Designing a minibinder against a bacterial protein-tyrosine-phosphatase

The site on this bacterial protein-tyrosine-phosphatase poses a problem of mixed chemistry. Aromatic and charged side chains share a surface built from loops and helices, so a binder must cover nonpolar groups without leaving polar ones short of partners. The binder here is a helical minibinder of 91 residues.

Target sequence: MTRILFVCLGNICRSPMAEYLCRKMAAEQGIPLLTASAGTSGWHDGEGMHCGTAEVLESAGIAGNGFVSRQVRRSDFEDYDYLLAMDADNLAELERLFGRHPQKIFLITDLLADAAYDHVPDPWYTGRFNQTRDILTACCRVLLARLAAGQPLRSPSGEAAAGP

Starting binder sequence: SKVTKEELEKAFNKLYKKVVEKYGGVLSKELLEKLREKFKEMLKNPKARHAKRPMKLLLPYIMHMVEHGEPPKSVEKMLEKAVEELEEYSQ

Predicted starting complex, target first:
């Protein structure tokens, strides 16, 4: 069973949203998946998710009860198959902690074709939780399609596979 | 990414002024004085480069809280986190 850690700054807005959305989508498709989330900062350790995130999840029929924010820890590298960052700052911190591992640790928006987004917008600053939900939903759809096909989330070459 | 002393000092001074304006009668004077002292120490210490990145992220985060009128206790908690980050470079 694949294990995915979604990582943002505070672990109250973006990464809990990804954790719960992806879990629900995986269950709907019958795809075995363990999801979790953490923050690079630890600033909100022990807190629940942001009310804006909880509202998005509730509107999708997802109960977020029992969620507790936490900081990324060193054991996360071994405990998860993928650590997916929401933006470049999150990625830089993961790489500082664990080194460069582009097939395991990368921007979640790298899953999207055509460079549609280079990060997941932080609704803490934008106030636009539905925009963040829509981007994460698109990322999770690609993620789950690759898992269902038995493919790695990132090719060993770090880019699109070489053509014939 | 690079963070200059000038950028950090400008962000800190802006935040400090706004915090005093909105919360000066409610927040601990001791905390505010300690925060300013530790920040100045960080700017003077050539070994403090490890504190610059956390401050680059934390100062605008707190500023956003202040601008949106977050409760004094919530702002105080984050200012305490800022002091903690600044103290870590001295070890």
């Amino acid at each position: 069973m694949t294990r995915i850690l979604f990582v943002c700054l505070g672990n109250i807005c973006r990464s809990p949203m990804a954790e719960y959305l992806c879990r629900k989508m995986a269950a709907e498709q019958g795809i075995p998946l363990l999801t979790a989330s953490a923050g690079t900062s630890g600033w909100h350790d022990g807190e629940g998710m942001h009310c804006g995130t909880a509202e998005v999840l509730e509107s999708a029929g997802i109960a977020g009860n029992g969620f507790v924010s936490r900081q990324v820890r060193r054991s996360d590298f071994e405990d998860y198959d993928y650590l997916l960052a929401m933006d470049a700052d999150n990625l830089a911190e993961l790489e500082r902690l664990f080194g460069r591992h582009p097939q395991k640790i990368f921007l979640i928006t790298d899953l999207l074709a055509d460079a549609a987004y280079d990060h997941v917008p932080d609704p803490w600053y934008t106030g636009r939780f539905n925009q963040t939900r829509d981007i994460l939903t698109a990322c999770c759809r690609v993620l789950l399609a690759r898992l269902a096909a038995g493919q790695p989330l990132r090719s060993p070459s770090g880019e699109a596979a070489a053509g014939p | 990414s690079k963070v200059t002393k000038e950028e950090l000092e400008k962000a800190f001074n802006k935040l400090y002024k706004k915090v005093v304006e909105k919360y000066g009668g409610v927040l601990s004077k001791e905390l505010l004085e300690k925060l300013r002292e530790k920040f100045k120490e960080m700017l003077k210490n050539p070994k403090a480069r490890h504190a610059k990145r956390p401050m680059k992220l934390l100062l605008p985060y707190i500023m956003h809280m202040v601008e949106h009128g977050e409760p004094p206790k919530s702002v105080e908690k984050m200012l305490e986190k800022a002091v903690e980050e600044l103290e870590e470079y001295s070890q």

All structures and binding effects are computed from modelled interfaces rather than measured. Every substitution is in the binder, and each trial is built on and compared with the best design so far.

In trial 1, the Leu57Lys + Glu70Asp change is predicted to hurt binding. It puts a charge on helix 3 and shortens an acidic loop residue. Neither the starting design nor the variant can be placed reliably on the target, so no contact explains the result, and the start is kept.

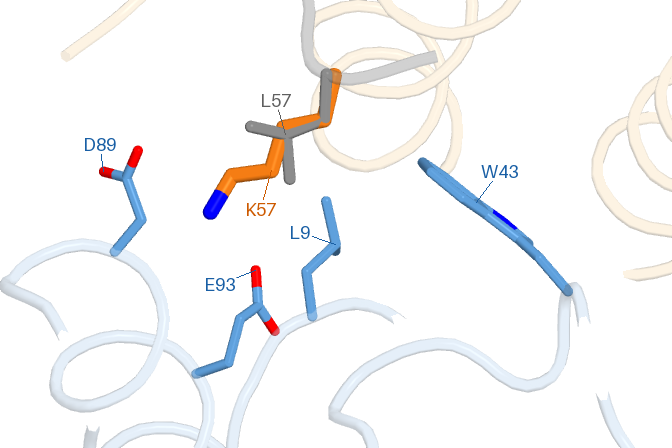
Leu57Lys near target Leu9, Trp43, Asp89 and Glu93, with the old side chain in gray, the new one in orange and the target's residues in blue. Throughout, dashed lines are the polar contacts of just the one model drawn; the text counts only contacts that most of the models share.

Trial 2 tests Tyr61Thr + Met78Trp, and the computed verdict is an impaired binder. Helix 3 loses an aromatic ring while helix 4 gains a larger one. The binding mode remains uncertain, and the pair is dropped.

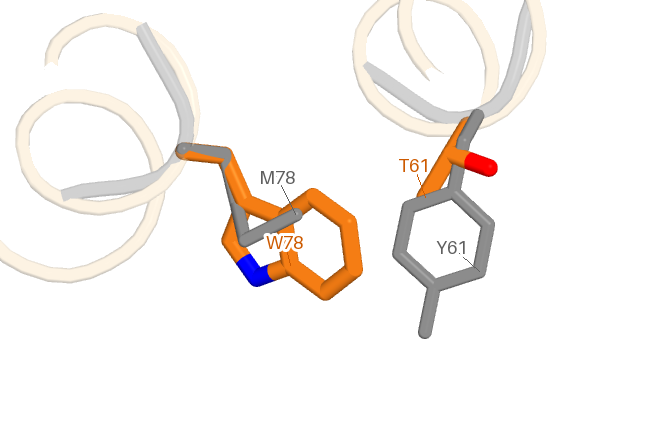
Tyr61Thr + Met78Trp, with the old binder laid onto the new pose and no target residue close enough to draw.

In trial 3, Arg53Val + Tyr61Trp + Lys77Glu + Met78Thr looks like a step backward in the model. The set removes one positive charge, reverses another and resizes two side chains across helices 3 and 4. No dependable interface emerges, and it is discarded.

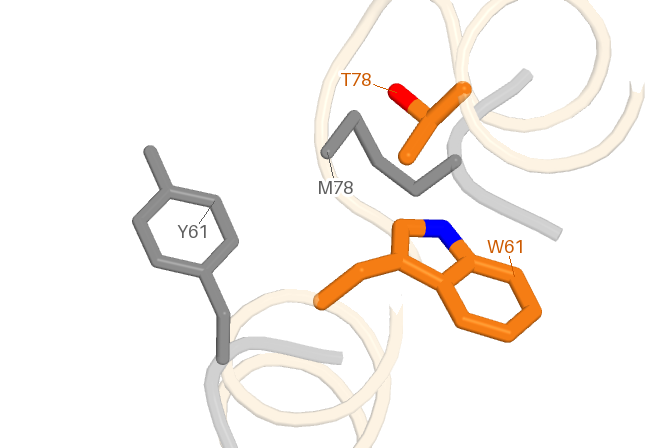
Tyr61Trp and Met78Thr, with the old binder overlaid on the new pose and no target residue in drawing range.

With Leu57Lys + Leu58Ile + Lys77Ile + Glu85Ala, in trial 4, the binder is expected to bind less avidly. Helix 3 gains a charge and a β-branched residue, and helix 4 loses two charges. The pose is still unresolved, and none of the four is kept.

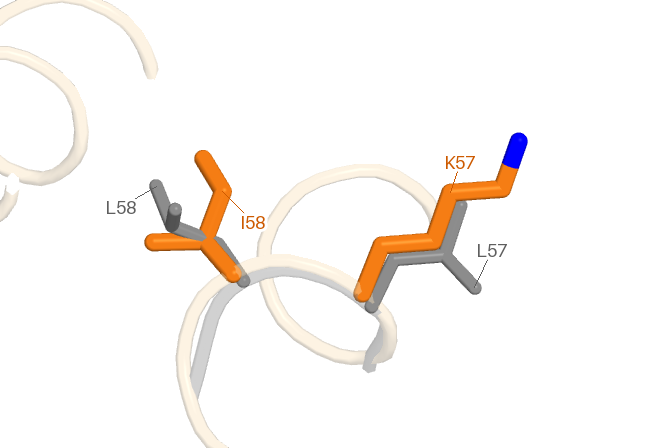
Leu57Lys and Leu58Ile, with the old binder laid onto the new pose and no target residue near enough to show.

In trial 5, predicted affinity for Arg53Pro + Tyr61Phe + Met65Ile + Lys77Tyr goes down. Proline can disrupt a helix, and phenylalanine lacks tyrosine's hydroxyl, but without a trustworthy pose neither can be blamed. The set is dropped.

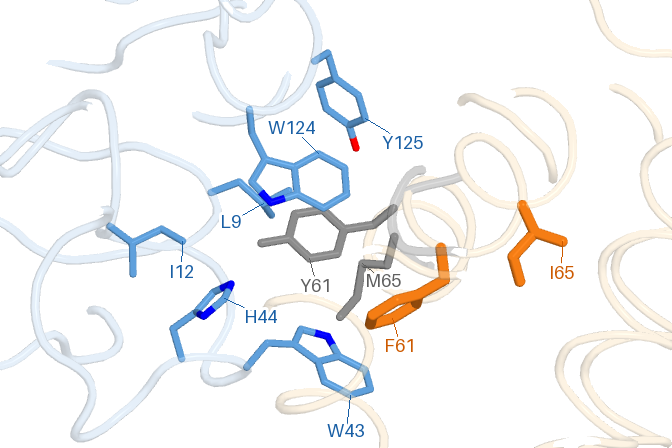
Tyr61Phe and Met65Ile beside target Leu9, Ile12, Trp43, His44, Trp124 and Tyr125.

In trial 6, Pro54Ile is classed by the prediction as roughly affinity-preserving. Isoleucine restores a backbone NH in helix 3 but forms no lasting contact with the target. The starting design remains the best design so far.

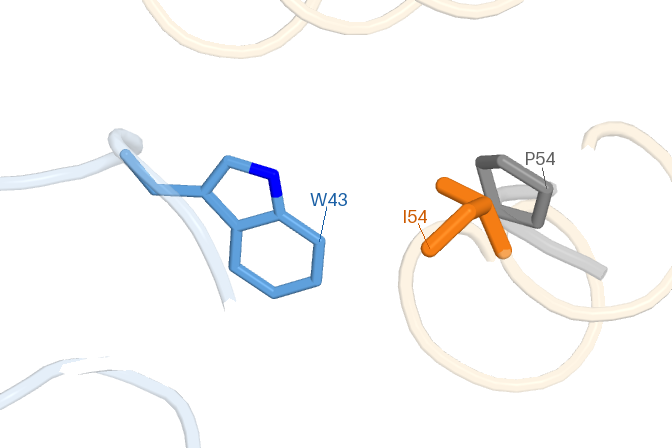
Pro54Ile with target Trp43.

In trial 7, the Leu57Lys + Tyr61Phe change is predicted to weaken binding and is not kept. All three variants carrying Lys57 have fared worse, which may mean that this helix 3 position prefers a nonpolar residue. However, none isolates the lysine or has a reliable pose.

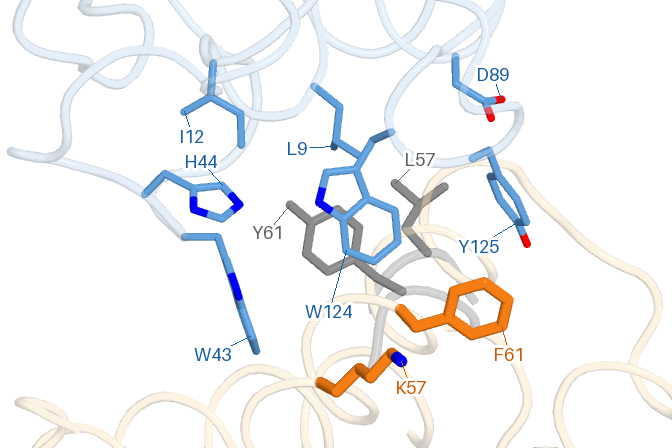
Leu57Lys + Tyr61Phe among target Leu9, Trp43, His44, Asp89, Trp124 and Tyr125.

Trial 8 tests Pro60Leu + Met65Gln, and the modelled verdict is a poorer binder. Helix 3 loses a proline and trades a nonpolar side chain for an amide. No defined interface accounts for the loss, and the start stands.

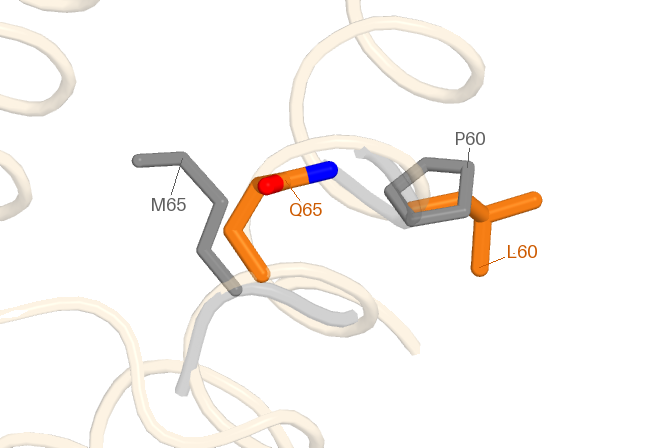
Pro60Leu + Met65Gln, with the old binder overlaid on the new pose and no target residue close enough to draw.

In trial 9, Arg53Asn + Leu58Tyr + Tyr61Leu + Met78Val looks like a setback in the prediction. Among other changes, the set moves an aromatic ring about one turn along helix 3. The binder still finds no settled position, and the set is discarded.

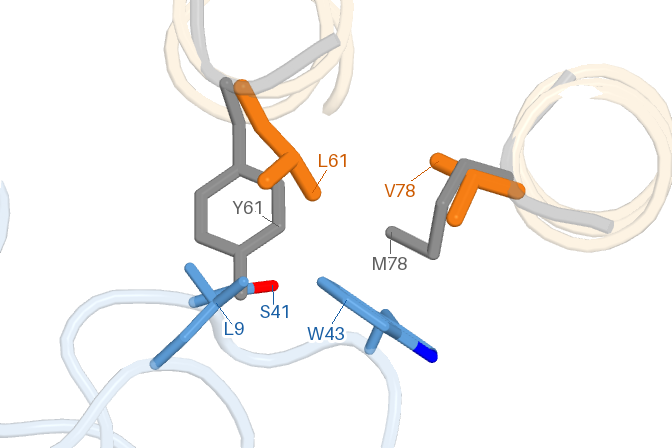
Tyr61Leu and Met78Val near target Leu9, Ser41 and Trp43, with the old binder laid onto the new pose.

With Leu57Phe + Tyr61Trp, in trial 10, the modelled binder may well hold the target less tightly. Larger rings on successive turns of helix 3 offer more nonpolar surface, yet no credible pose results. Neither is carried forward.

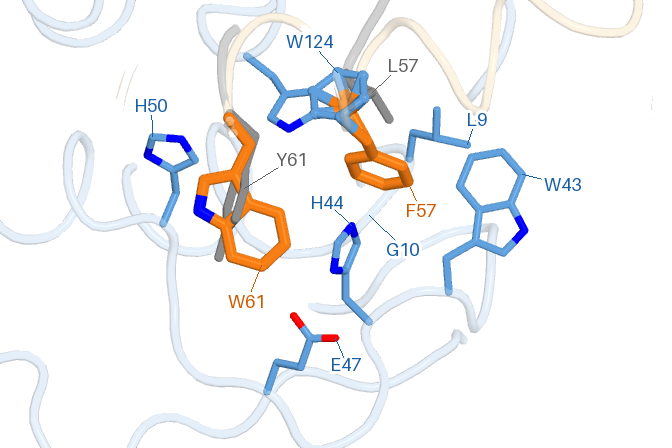
Leu57Phe + Tyr61Trp near target Leu9, Trp43, His44, Glu47 and Trp124, with the old binder laid onto the new pose.

In trial 11, predicted affinity for Tyr61Ile falls, and the tyrosine stays. Because this substitution is made alone, it suggests that a branched aliphatic group is a poor replacement for a polar ring here, although the uncertain poses cannot show why.

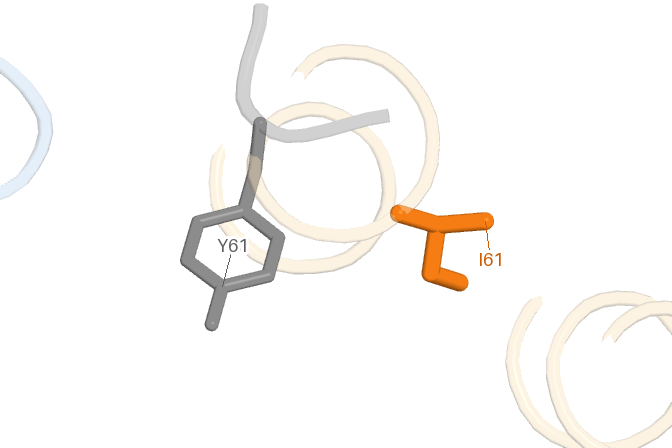
Tyr61Ile, with the old binder overlaid on the new pose and no target residue in drawing range.

In trial 12, Pro54Trp is computed to be affinity-lowering and is dropped. Isoleucine is tolerated at this helix 3 position, so the bulky indole may be a poorer fit, but there is no firm pose to confirm it.

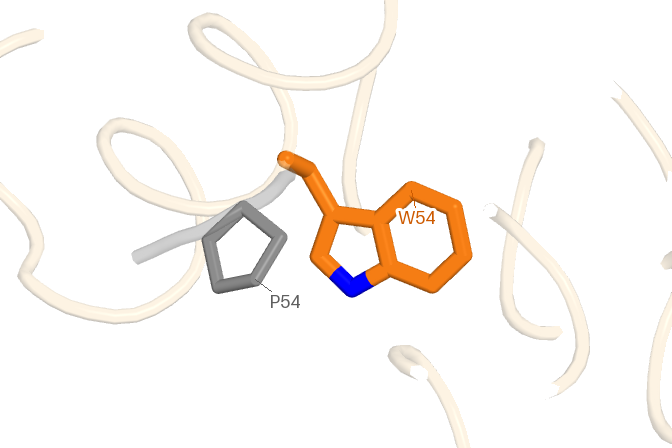
Pro54Trp, with no target residue near enough to show.

In trial 13, the Arg53Asn change is predicted to hurt binding. A long, positive side chain on helix 3 becomes a short, neutral one that is less favorable in helices. The placement is too uncertain to say which property matters, and Arg53 stays.

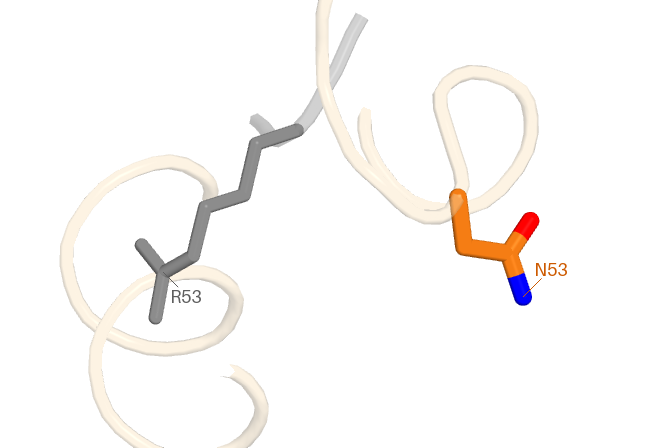
Arg53Asn, with the old binder laid onto the new pose and no target residue close enough to draw.

Trial 14 tests Lys14Glu + Pro54Arg, and the computed verdict is a greatly improved binder. Where the start has no reliable pose, this variant has a defined one. Arg54 packs against target Ser41 and hydrogen-bonds to the backbone of target Thr40 and Ser41, while Glu14, on helix 1, makes no persistent contact with the target. Arginine's long reach and multiple donors plausibly help it engage this loop, although neither substitution is tested alone. The variant becomes the best design so far.

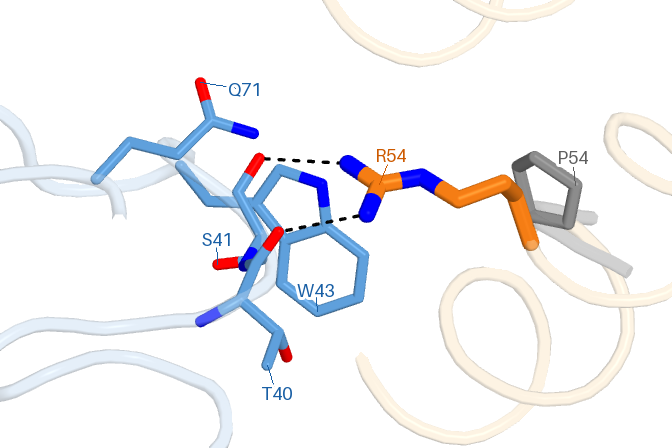
Pro54Arg with target Thr40, Ser41, Trp43 and Gln71.

In trial 15, His64Phe + Lys77Tyr looks like a large step backward in the model. Beforehand, binder His64 on helix 3 lies against target Trp124 and Tyr125 and hydrogen-bonds to the Trp124 backbone, while binder Lys77 on helix 4 forms a salt bridge with target Glu47. Phenylalanine's ring cannot make that hydrogen bond, tyrosine lacks the charge, and the defined pose disappears. At least one of the original residues probably matters greatly, and both are retained.

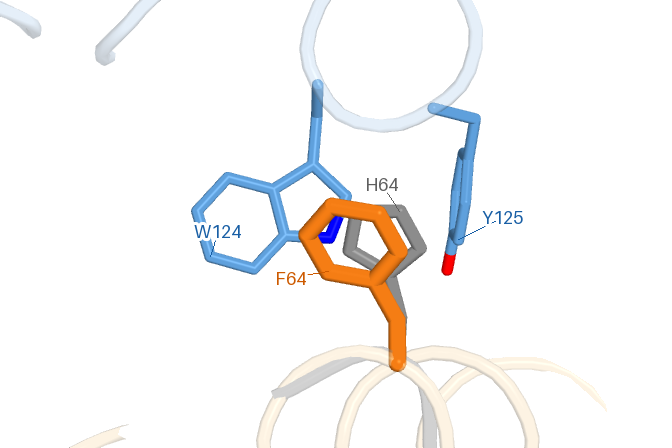
His64Phe beside target Trp124 and Tyr125, with the variant laid onto the earlier design's pose.

With Tyr61His, in trial 16, the binder is expected to bind more avidly. Tyr61 packs against target Trp43, His44 and Trp124 and hydrogen-bonds to His44. His61 preserves all of this and adds a hydrogen bond to target Trp124 and another, through its own backbone, to target Tyr125. A compact ring with two nitrogens appears to suit this aromatic yet polar patch. That fits the poorer showing of variants with Thr, Trp, Phe, Leu or Ile here, although those are built on the starting design and mostly carry other changes. His61 is carried forward.

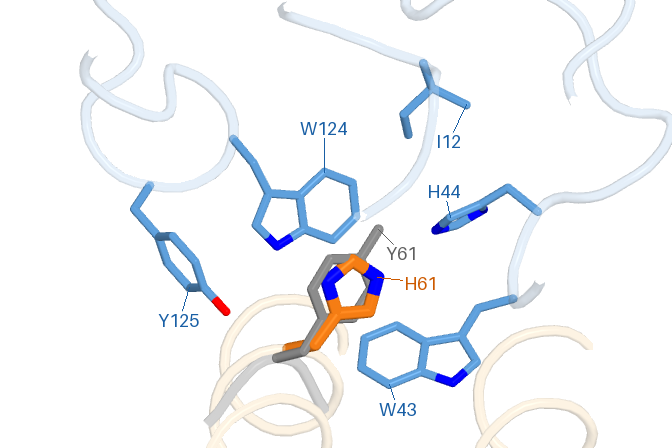
Tyr61His among target Ile12, Trp43, His44, Trp124 and Tyr125.

In trial 17, predicted affinity for Met63Leu + His68Met + Ser74Lys + Glu80Lys goes up. None of these positions, two on helix 3 and two on helix 4, touches the target consistently before or after, and the salt bridge from binder Lys77 to target Glu47 is lost. The contacts therefore do not explain the gain. Steadier helices or a more positive charge facing an acidic site could contribute. All four are kept.

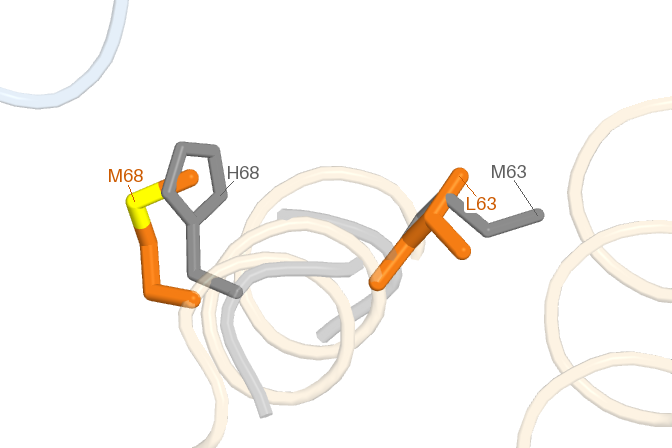
Met63Leu and His68Met, with no target residue in drawing range.

In trial 18, Arg54Thr + Glu85Asp is computed to be affinity-enhancing. Thr54 gives up the arginine's packing and backbone hydrogen bond at target Ser41, so those contacts appear dispensable by this stage. On helix 4, the shorter Asp85 keeps the hydrogen bond that Glu85 makes to target Trp43.

Elsewhere, binder Arg49 gains a salt bridge with target Glu93 and packs against target Arg96, despite their like charges. Binder His50 stops packing on Arg96, and binder Arg53 is no longer close to it. This rearrangement may underlie the gain, but neither substitution can be credited alone. Both are kept.

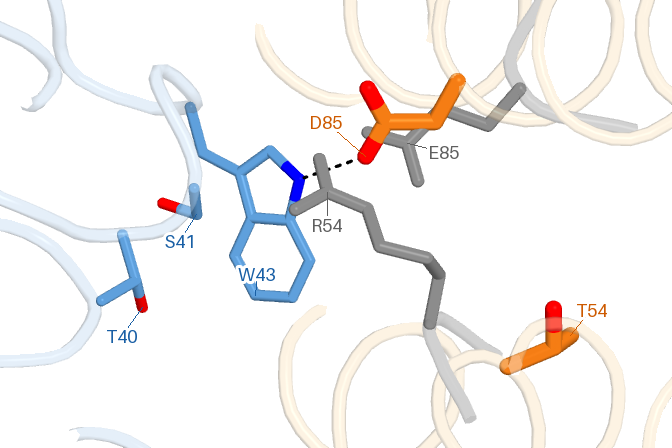
Arg54Thr + Glu85Asp with target Thr40, Ser41 and Trp43.

The best design overall is that of trial 18, which differs from the start by Lys14Glu + Pro54Thr + Tyr61His + Met63Leu + His68Met + Ser74Lys + Glu80Lys + Glu85Asp. It is predicted to bind far better than the start, through a confidently modelled interface.

Final binder sequence: SKVTKEELEKAFNELYKKVVEKYGGVLSKELLEKLREKFKEMLKNPKARHAKRTMKLLLPHILHMVEMGEPPKKVEKMLKKAVEDLEEYSQ

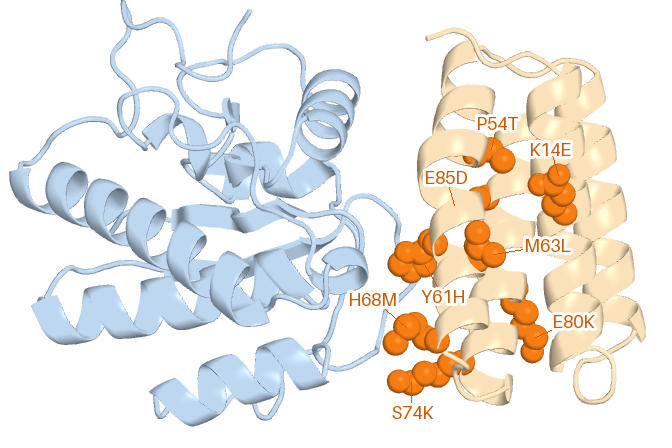
The whole final complex, with the target in pale blue, the binder in pale orange and the side chains that differ from the start as orange spheres.

The predictions favor a binder that covers the target's two tryptophans with helices 3 and 4. Binder Leu58, Met78 and Lys81 pack against target Trp43, and binder Asp85 hydrogen-bonds to it. Binder His64 and Met65 cover target Trp124, and binder His61 spans both tryptophans. Small rings capable of hydrogen bonding are favored at binder positions 61 and 64, with the clearest evidence at 61. Nonpolar side chains appear to suit positions 58, 65 and 78, as well as 57, where leucine meets target Leu9 and Asp89.

Around this core, the predictions favor long, positive side chains facing the target's acids. Binder Arg49 and Arg53 pair with target Glu93, and binder Lys56 with target Asp89. Binder Lys77 again pairs with target Glu47 in the final model and also hydrogen-bonds to the backbone of target Asp45. Binder position 54 needs no direct contact.

The predictions disfavor replacing binder His64 and Lys77 together with uncharged aromatics. More tentatively, since the evidence comes from uncertain poses, they disfavor asparagine at binder position 53, tryptophan at 54, lysine at 57 and isoleucine at 61.